The surface this nanobody covers on ribosomal protein uS15 from Mesoplasma florum is mostly helical. It mixes exposed glutamates with hydrophobic side chains and runs into a loop near the C-terminus. All structures and effects described here come from computation, with no experiment behind them.

The target sequence is: MISKTRKAEIIKEFGGSEANTGLAEVQIALLTEDIANMTEHLKEHKKDVPTRRTLLKKVAQRRHLLDFLIKKDVNRYKEIIAKLGLRK

The starting nanobody is: QVQLQESGGGLVQAGGSLRLSCAKSGRTFLPYRMGWFRQAPGKEREFVAAIRLSSGRTNYADSVKGRFTILRDKGMNTAYLQMNSLEPEDTAVYYCAARLPGGPSEGEYDFWGQGTQVTVSS

A model of the two together, with the target as the first chain:
């Protein structure tokens, strides 16, 4: 679970003063943090099926937002994957 | 172009203390985990300490537990390493490292600093 302080840090880093840019990029960043936390959890709890199902849902949600950015503005897509360390 | 830059290294007598800081520069990025590693001459780089920025969870190598503390650098999304009760065996080049939340599954860390020398004399 992402703490309230950490969420604020992510929003500051990706949301800035630009509402549209901040919404997609912020959601992708928050999803990526959740995915990272669940991936680390599943290394120690390999039989946690509910968490694995939630992880897969969040990966799909992130893919949807990334596909939206590719269509809307490929430069925004390139920036967010670099800032978060995502593969193309 | 992300850069990490360590500072705070130097020469200290055994029993002394040093604080290492890690600064981010260049392209903005969101670190998920920060770590400190060290490499003495002729040895492999070894893990020292790490902190998960999302939770504040820390872990330490056994050789430094109780003597070193990794702490979040508030507002900077980095970490510093407080080193107390230094011993000559702690002499090494110290590196900070950052892992991105989407980073590659094979590597623990995406970016590495240039290193700072810590020398502990007896």

Residues are numbered sequentially along each chain, not by an antibody scheme. At the start, the binder's CDR1 lies across the target's helices, CDR2 meets target E33, N37 and E40, and CDR3 reaches target L84 and G85. Each trial modifies the best design so far, called the reference.

The sequence containing L53G is predicted to bind the target far more loosely. Binder L53, in CDR2, only grazes target R6, yet with glycine there the complex has no dependable model. That faint contact hardly explains the loss. The leucine may instead support the loop's shape, which flexible glycine would do poorly.

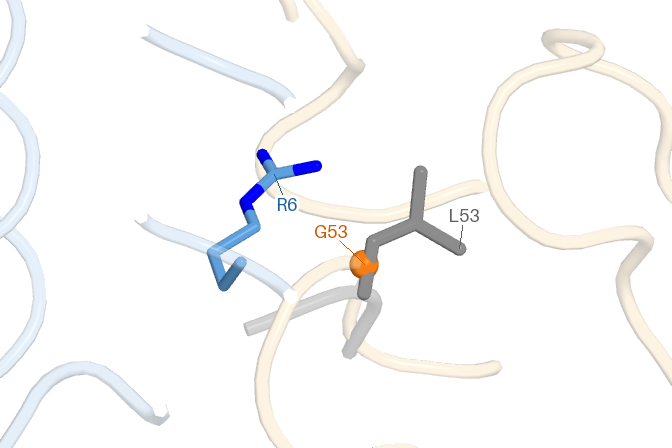
L53G laid onto the reference pose near target R6, with the old side chain gray, the new one orange and target residues blue. The close-ups each come from a single predicted structure, whose polar contacts are dashed; the discussion ignores those that don't recur across predictions.

Applied to the reference, L30I + R99Y + P101Q strongly disfavors predicted binding. In the reference, CDR1's L30 rests against target R6, I10, E13 and F14. In CDR3, P101 rests on target T32 and L84, while R99 brushes target E40. The variant has no convincing placement. Reshaping one hydrophobic contact and making another polar could both hurt, but their effects cannot be separated.

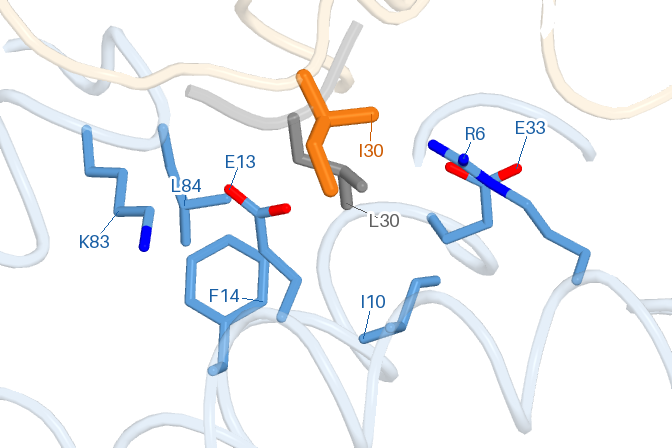
L30I with target R6, I10, E13, F14, E33, K83 and L84.

Grafting P31M onto the reference leaves its modelled grip about the same. This CDR1 position hydrogen-bonds to target R6 through its backbone, which methionine does just as proline did. Elsewhere, binder T28 settles against target E13, binder E106 approaches target E40 and K43, and binder Y32 loses its bond to the target's N37 backbone. The proline stays.

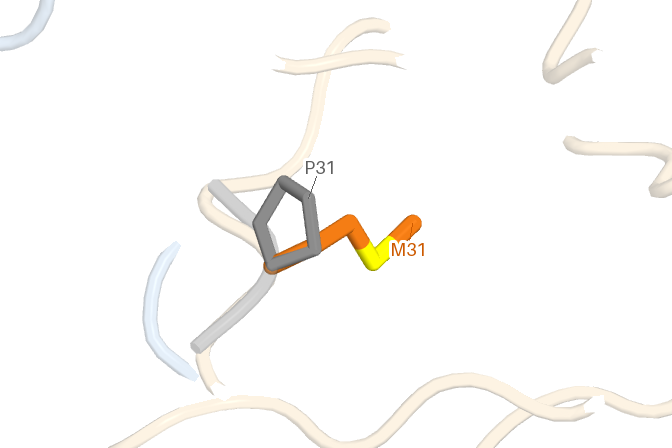
P31M, with no target residue close enough to draw.

The P104R variant, modelled in complex with the target, is seemingly a stronger binder and becomes the reference. Neither residue makes a lasting target contact from this CDR3 position. The binder even loses the salt bridge from R33 to target E40 and the bond from Y32 to the target's N37 backbone. The contacts do not explain the gain, though removing proline may let the loop settle differently.

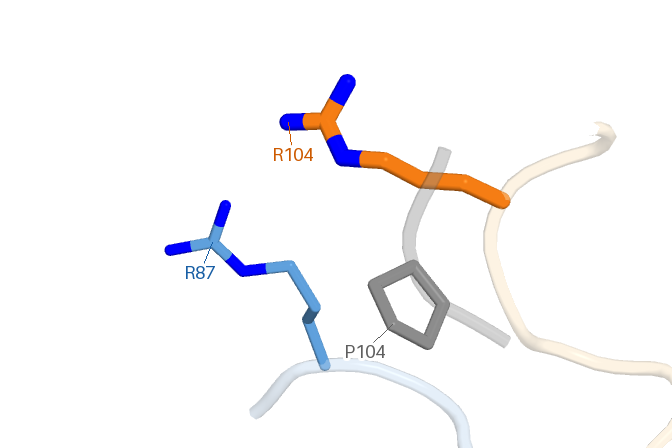
P104R with target R87.

Carrying G103A, the binder is essentially unchanged in predicted binding. Glycine and alanine both skim target L84 and G85, so this part of CDR3 appears to have room for a methyl group. Binder R33 regains its salt bridge to target E40 and binder S54 leans on target R6, without a net benefit. The reference keeps its glycine.

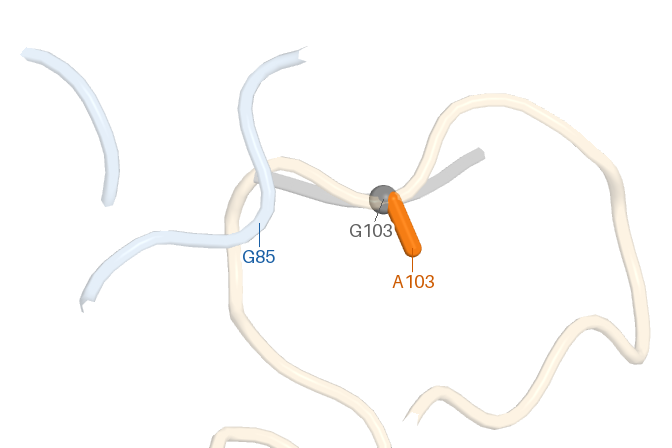
G103A with target G85.

Bearing L30I + S54Y + G102F, the binder is expected to bind much less strongly. All three positions touch the target in the reference: L30 sits on target R6, I10 and F14, S54 in CDR2 hydrogen-bonds to target N37, and G102 in CDR3 pairs backbone to backbone with target L84. No reliable arrangement emerges for the variant. Aromatic rings may crowd sites that held tiny residues, although no single substitution can be blamed.

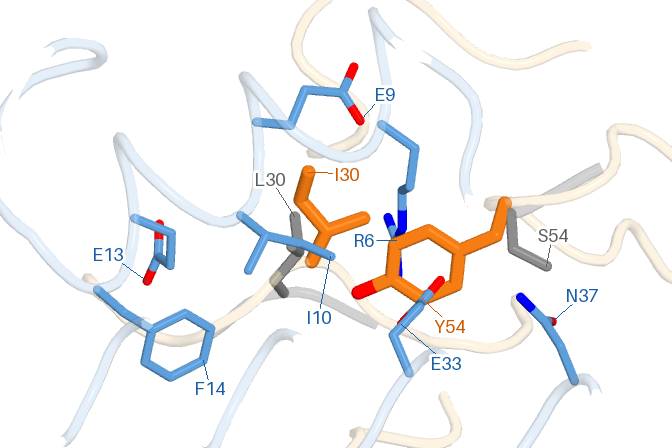
S54Y and L30I laid onto the reference pose, with target R6, E9, I10, E13, F14, E33 and N37.

The sequence containing T28V binds with about the same computed tightness. Threonine at this CDR1 position hydrogen-bonds to target E13. Valine, similar in shape but lacking the hydroxyl, rests against that glutamate instead. The hydrogen bond therefore seems dispensable, and the substitution is not kept.

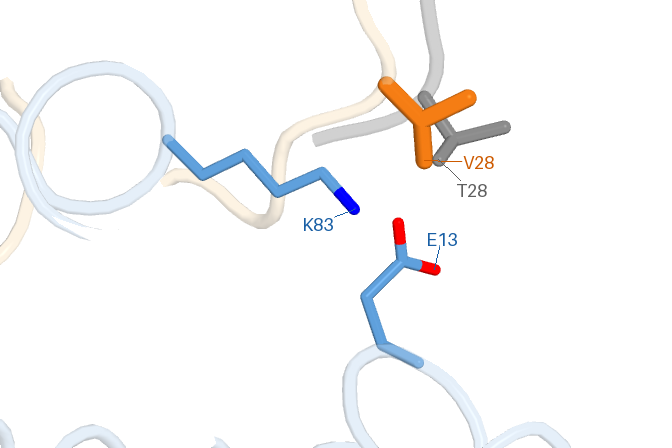
T28V with target E13 and K83.

Applied to the reference, L100P favors binding in the model and is carried forward. Proline covers the same target residues as leucine, L84 and G85, and the contact changes appear in CDR1. Binder R27 gains packing and a salt bridge with target E13, F29 meets target K83, and L30 leaves target R6. Plausibly, a second proline beside P101 stiffens CDR3 and adjusts how the whole binder sits.

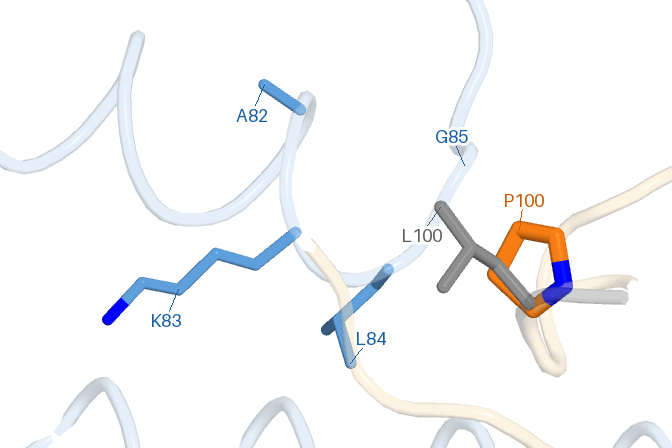
L100P with target A82, K83, L84 and G85.

Grafting F29L + L53I + S54R onto the new reference greatly loosens its predicted grip. The substitutions remove the ring that lies against target K83, branch the side chain near target R6, and put a long, charged residue where serine bonds to target N37. The variant finds no trustworthy position on the target. Crowding in CDR2 or lost CDR1 packing could each be responsible.

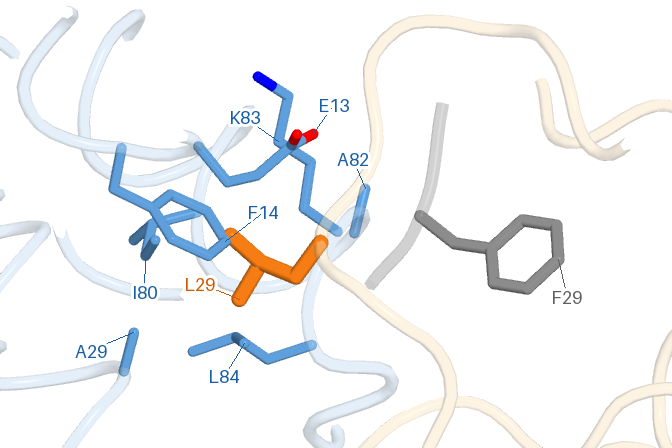
F29L laid onto the reference pose, with target E13, F14, A29, I80, A82, K83 and L84.

The L30G + Y32F + P100V variant, modelled with the target, is seemingly a far weaker binder. By now, binder L30 packs against target I10, F14 and L84 and shares a backbone hydrogen bond with target K83. Glycine strips away that packing side chain, phenylalanine lacks the hydroxyl Y32 can offer target N37, and valine gives up the proline ring over target L84 and G85. With no settled model of the complex, any of these may contribute.

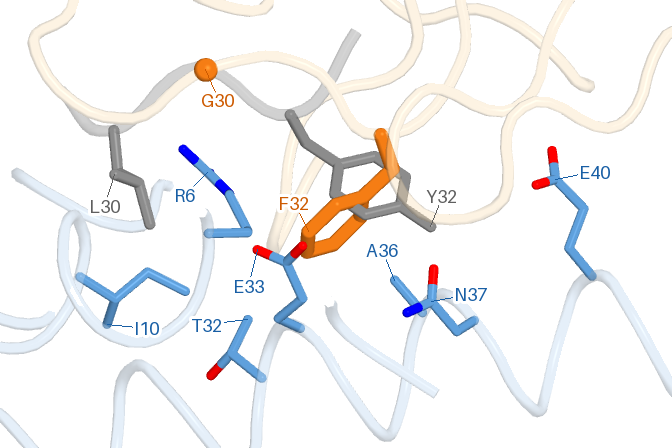
Y32F and L30G with target R6, I10, T32, E33, A36, N37 and E40.

Carrying E106P, the binder is about level with the reference in computed binding. The CDR3 glutamate forms a salt bridge with target K43, whereas proline simply lies against the lysine. Exposed salt bridges often contribute little because water competes for both charges, which may be the case here. The reference is unchanged.

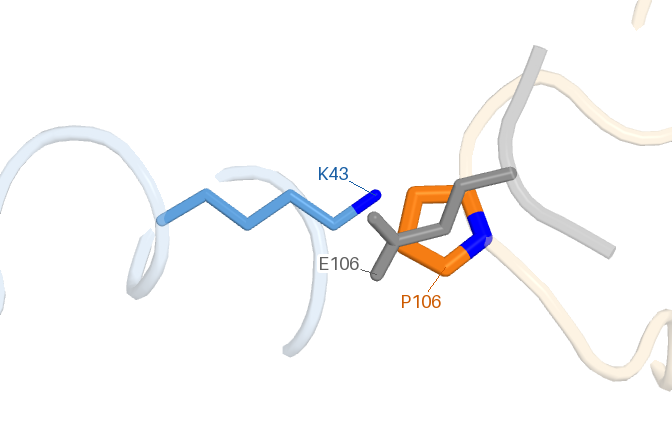
E106P with target K43.

Bearing the G102K substitution, the binder is predicted to bind far less strongly. Glycine brings the CDR3 backbone close enough to hydrogen-bond with the backbone of target L84, and with lysine no credible complex forms. That close approach probably needs glycine's small size or its unusual backbone angles. This would also fit the earlier result with the combination containing G102F.

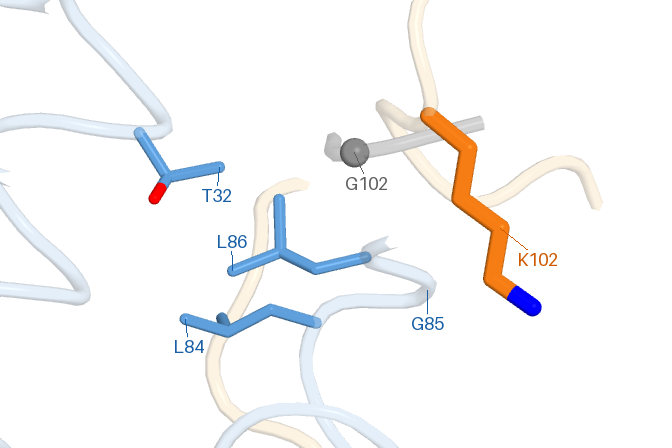
G102K laid onto the reference pose, with target T32, L84, G85 and L86.

The sequence containing Y32L binds much more loosely in the prediction. The CDR1 tyrosine lies on target E33 and A36 and hydrogen-bonds to target N37, while the leucine variant has no well-defined placement. Leucine is still hydrophobic, but it offers neither a flat ring nor a hydroxyl. Which matters more remains open, since Y32F appears only alongside other substitutions.

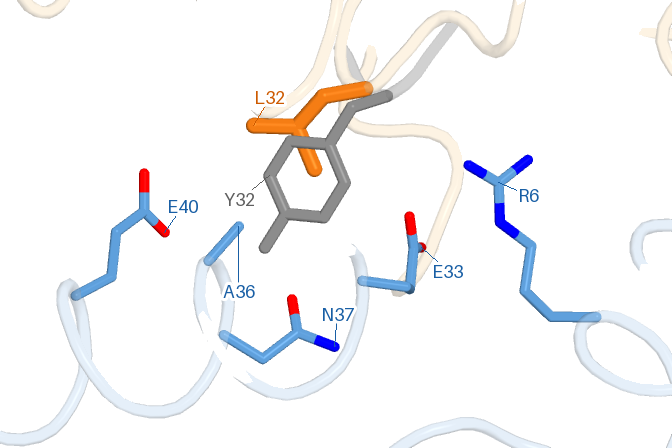
Y32L with target R6, E33, A36, N37 and E40.

Applied to the reference, F29L + L53T + R104L heavily disfavors modelled binding. Binder F29 again gives up its ring against target K83, and L53, at the edge of target R6, becomes smaller and polar. Replacing R104 removes a positive charge near target R87, which might ease repulsion, yet the variant cannot be placed with any certainty. Every variant at position 53 has fared badly, making it a suspect, though F29L is also a repeat.

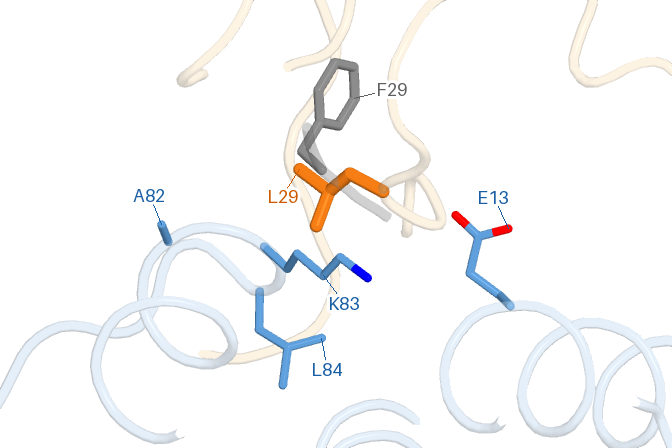
F29L with target E13, A82, K83 and L84.

Grafting T28S onto the reference leaves its expected grip much as it was. Binder T28 now makes only glancing contact with target A82 and K83, and serine does the same. Binder S54 picks up packing and a hydrogen bond with target E33, to no clear advantage. As with valine, position 28 appears tolerant, and threonine stays.

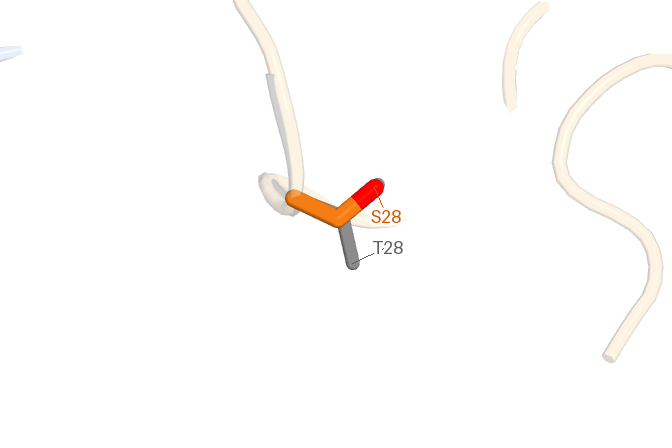
T28S, with no target residue near enough to show.

The R33A + E106P + D110N variant, modelled in complex with the target, is seemingly a stronger binder and replaces the reference. Proline trades the salt bridge with target K43 for packing against target E40 and K43, and binder R27 loses its salt bridge to target E13. Neither position 33 in CDR1 nor position 110 in CDR3 holds a steady target contact before or after. Since E106P alone was neutral, the gain presumably involves one or both of the other substitutions, perhaps through loop shape, but the contacts do not show how.

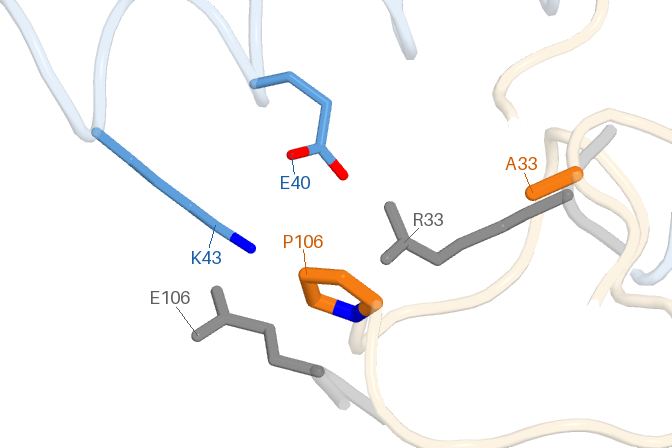
E106P and R33A with target E40 and K43.

That design is the best overall. It carries R33A + L100P + P104R + E106P + D110N and is predicted to bind far better than the start, with a confidently modelled interface.

Its sequence is: QVQLQESGGGLVQAGGSLRLSCAKSGRTFLPYAMGWFRQAPGKEREFVAAIRLSSGRTNYADSVKGRFTILRDKGMNTAYLQMNSLEPEDTAVYYCAARPPGGRSPGEYNFWGQGTQVTVSS

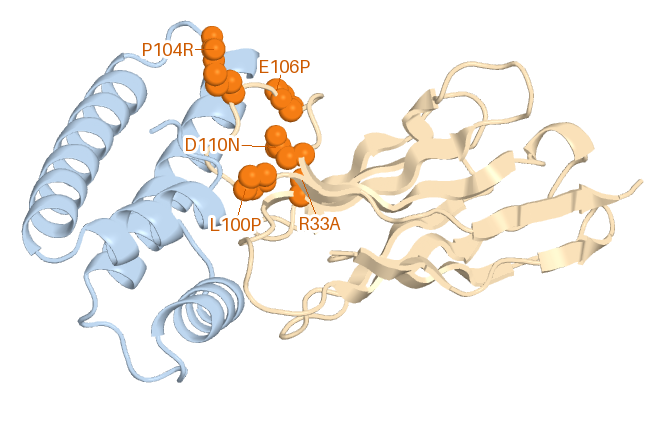
The whole final complex, with the target pale blue, the binder pale orange and the side chains that differ from the start as orange spheres.

For this target, the predictions favor a binder that keeps tyrosine at 32 against target E33, A36 and N37, glycine at 102 for backbone pairing with target L84, and leucine at 53 despite its minimal contact. They also favor proline at 100 over target L84 and G85, and arginine over proline at 104. Binder L30 on the hydrophobic patch of target I10, F14 and L84 looks worth preserving, as do F29, P101 and a small, polar S54, although these were changed only in combinations.

Around that core, binder K24, R52, R57, R72 and R99 pair with the target's glutamates, but individual salt bridges can be expendable, as at 33 and 106. Positions 28, 31 and 103 tolerate the substitutions tried. What the predictions disfavor is bulk at 102, loss of the tyrosine at 32, and stripping the side chain from 53.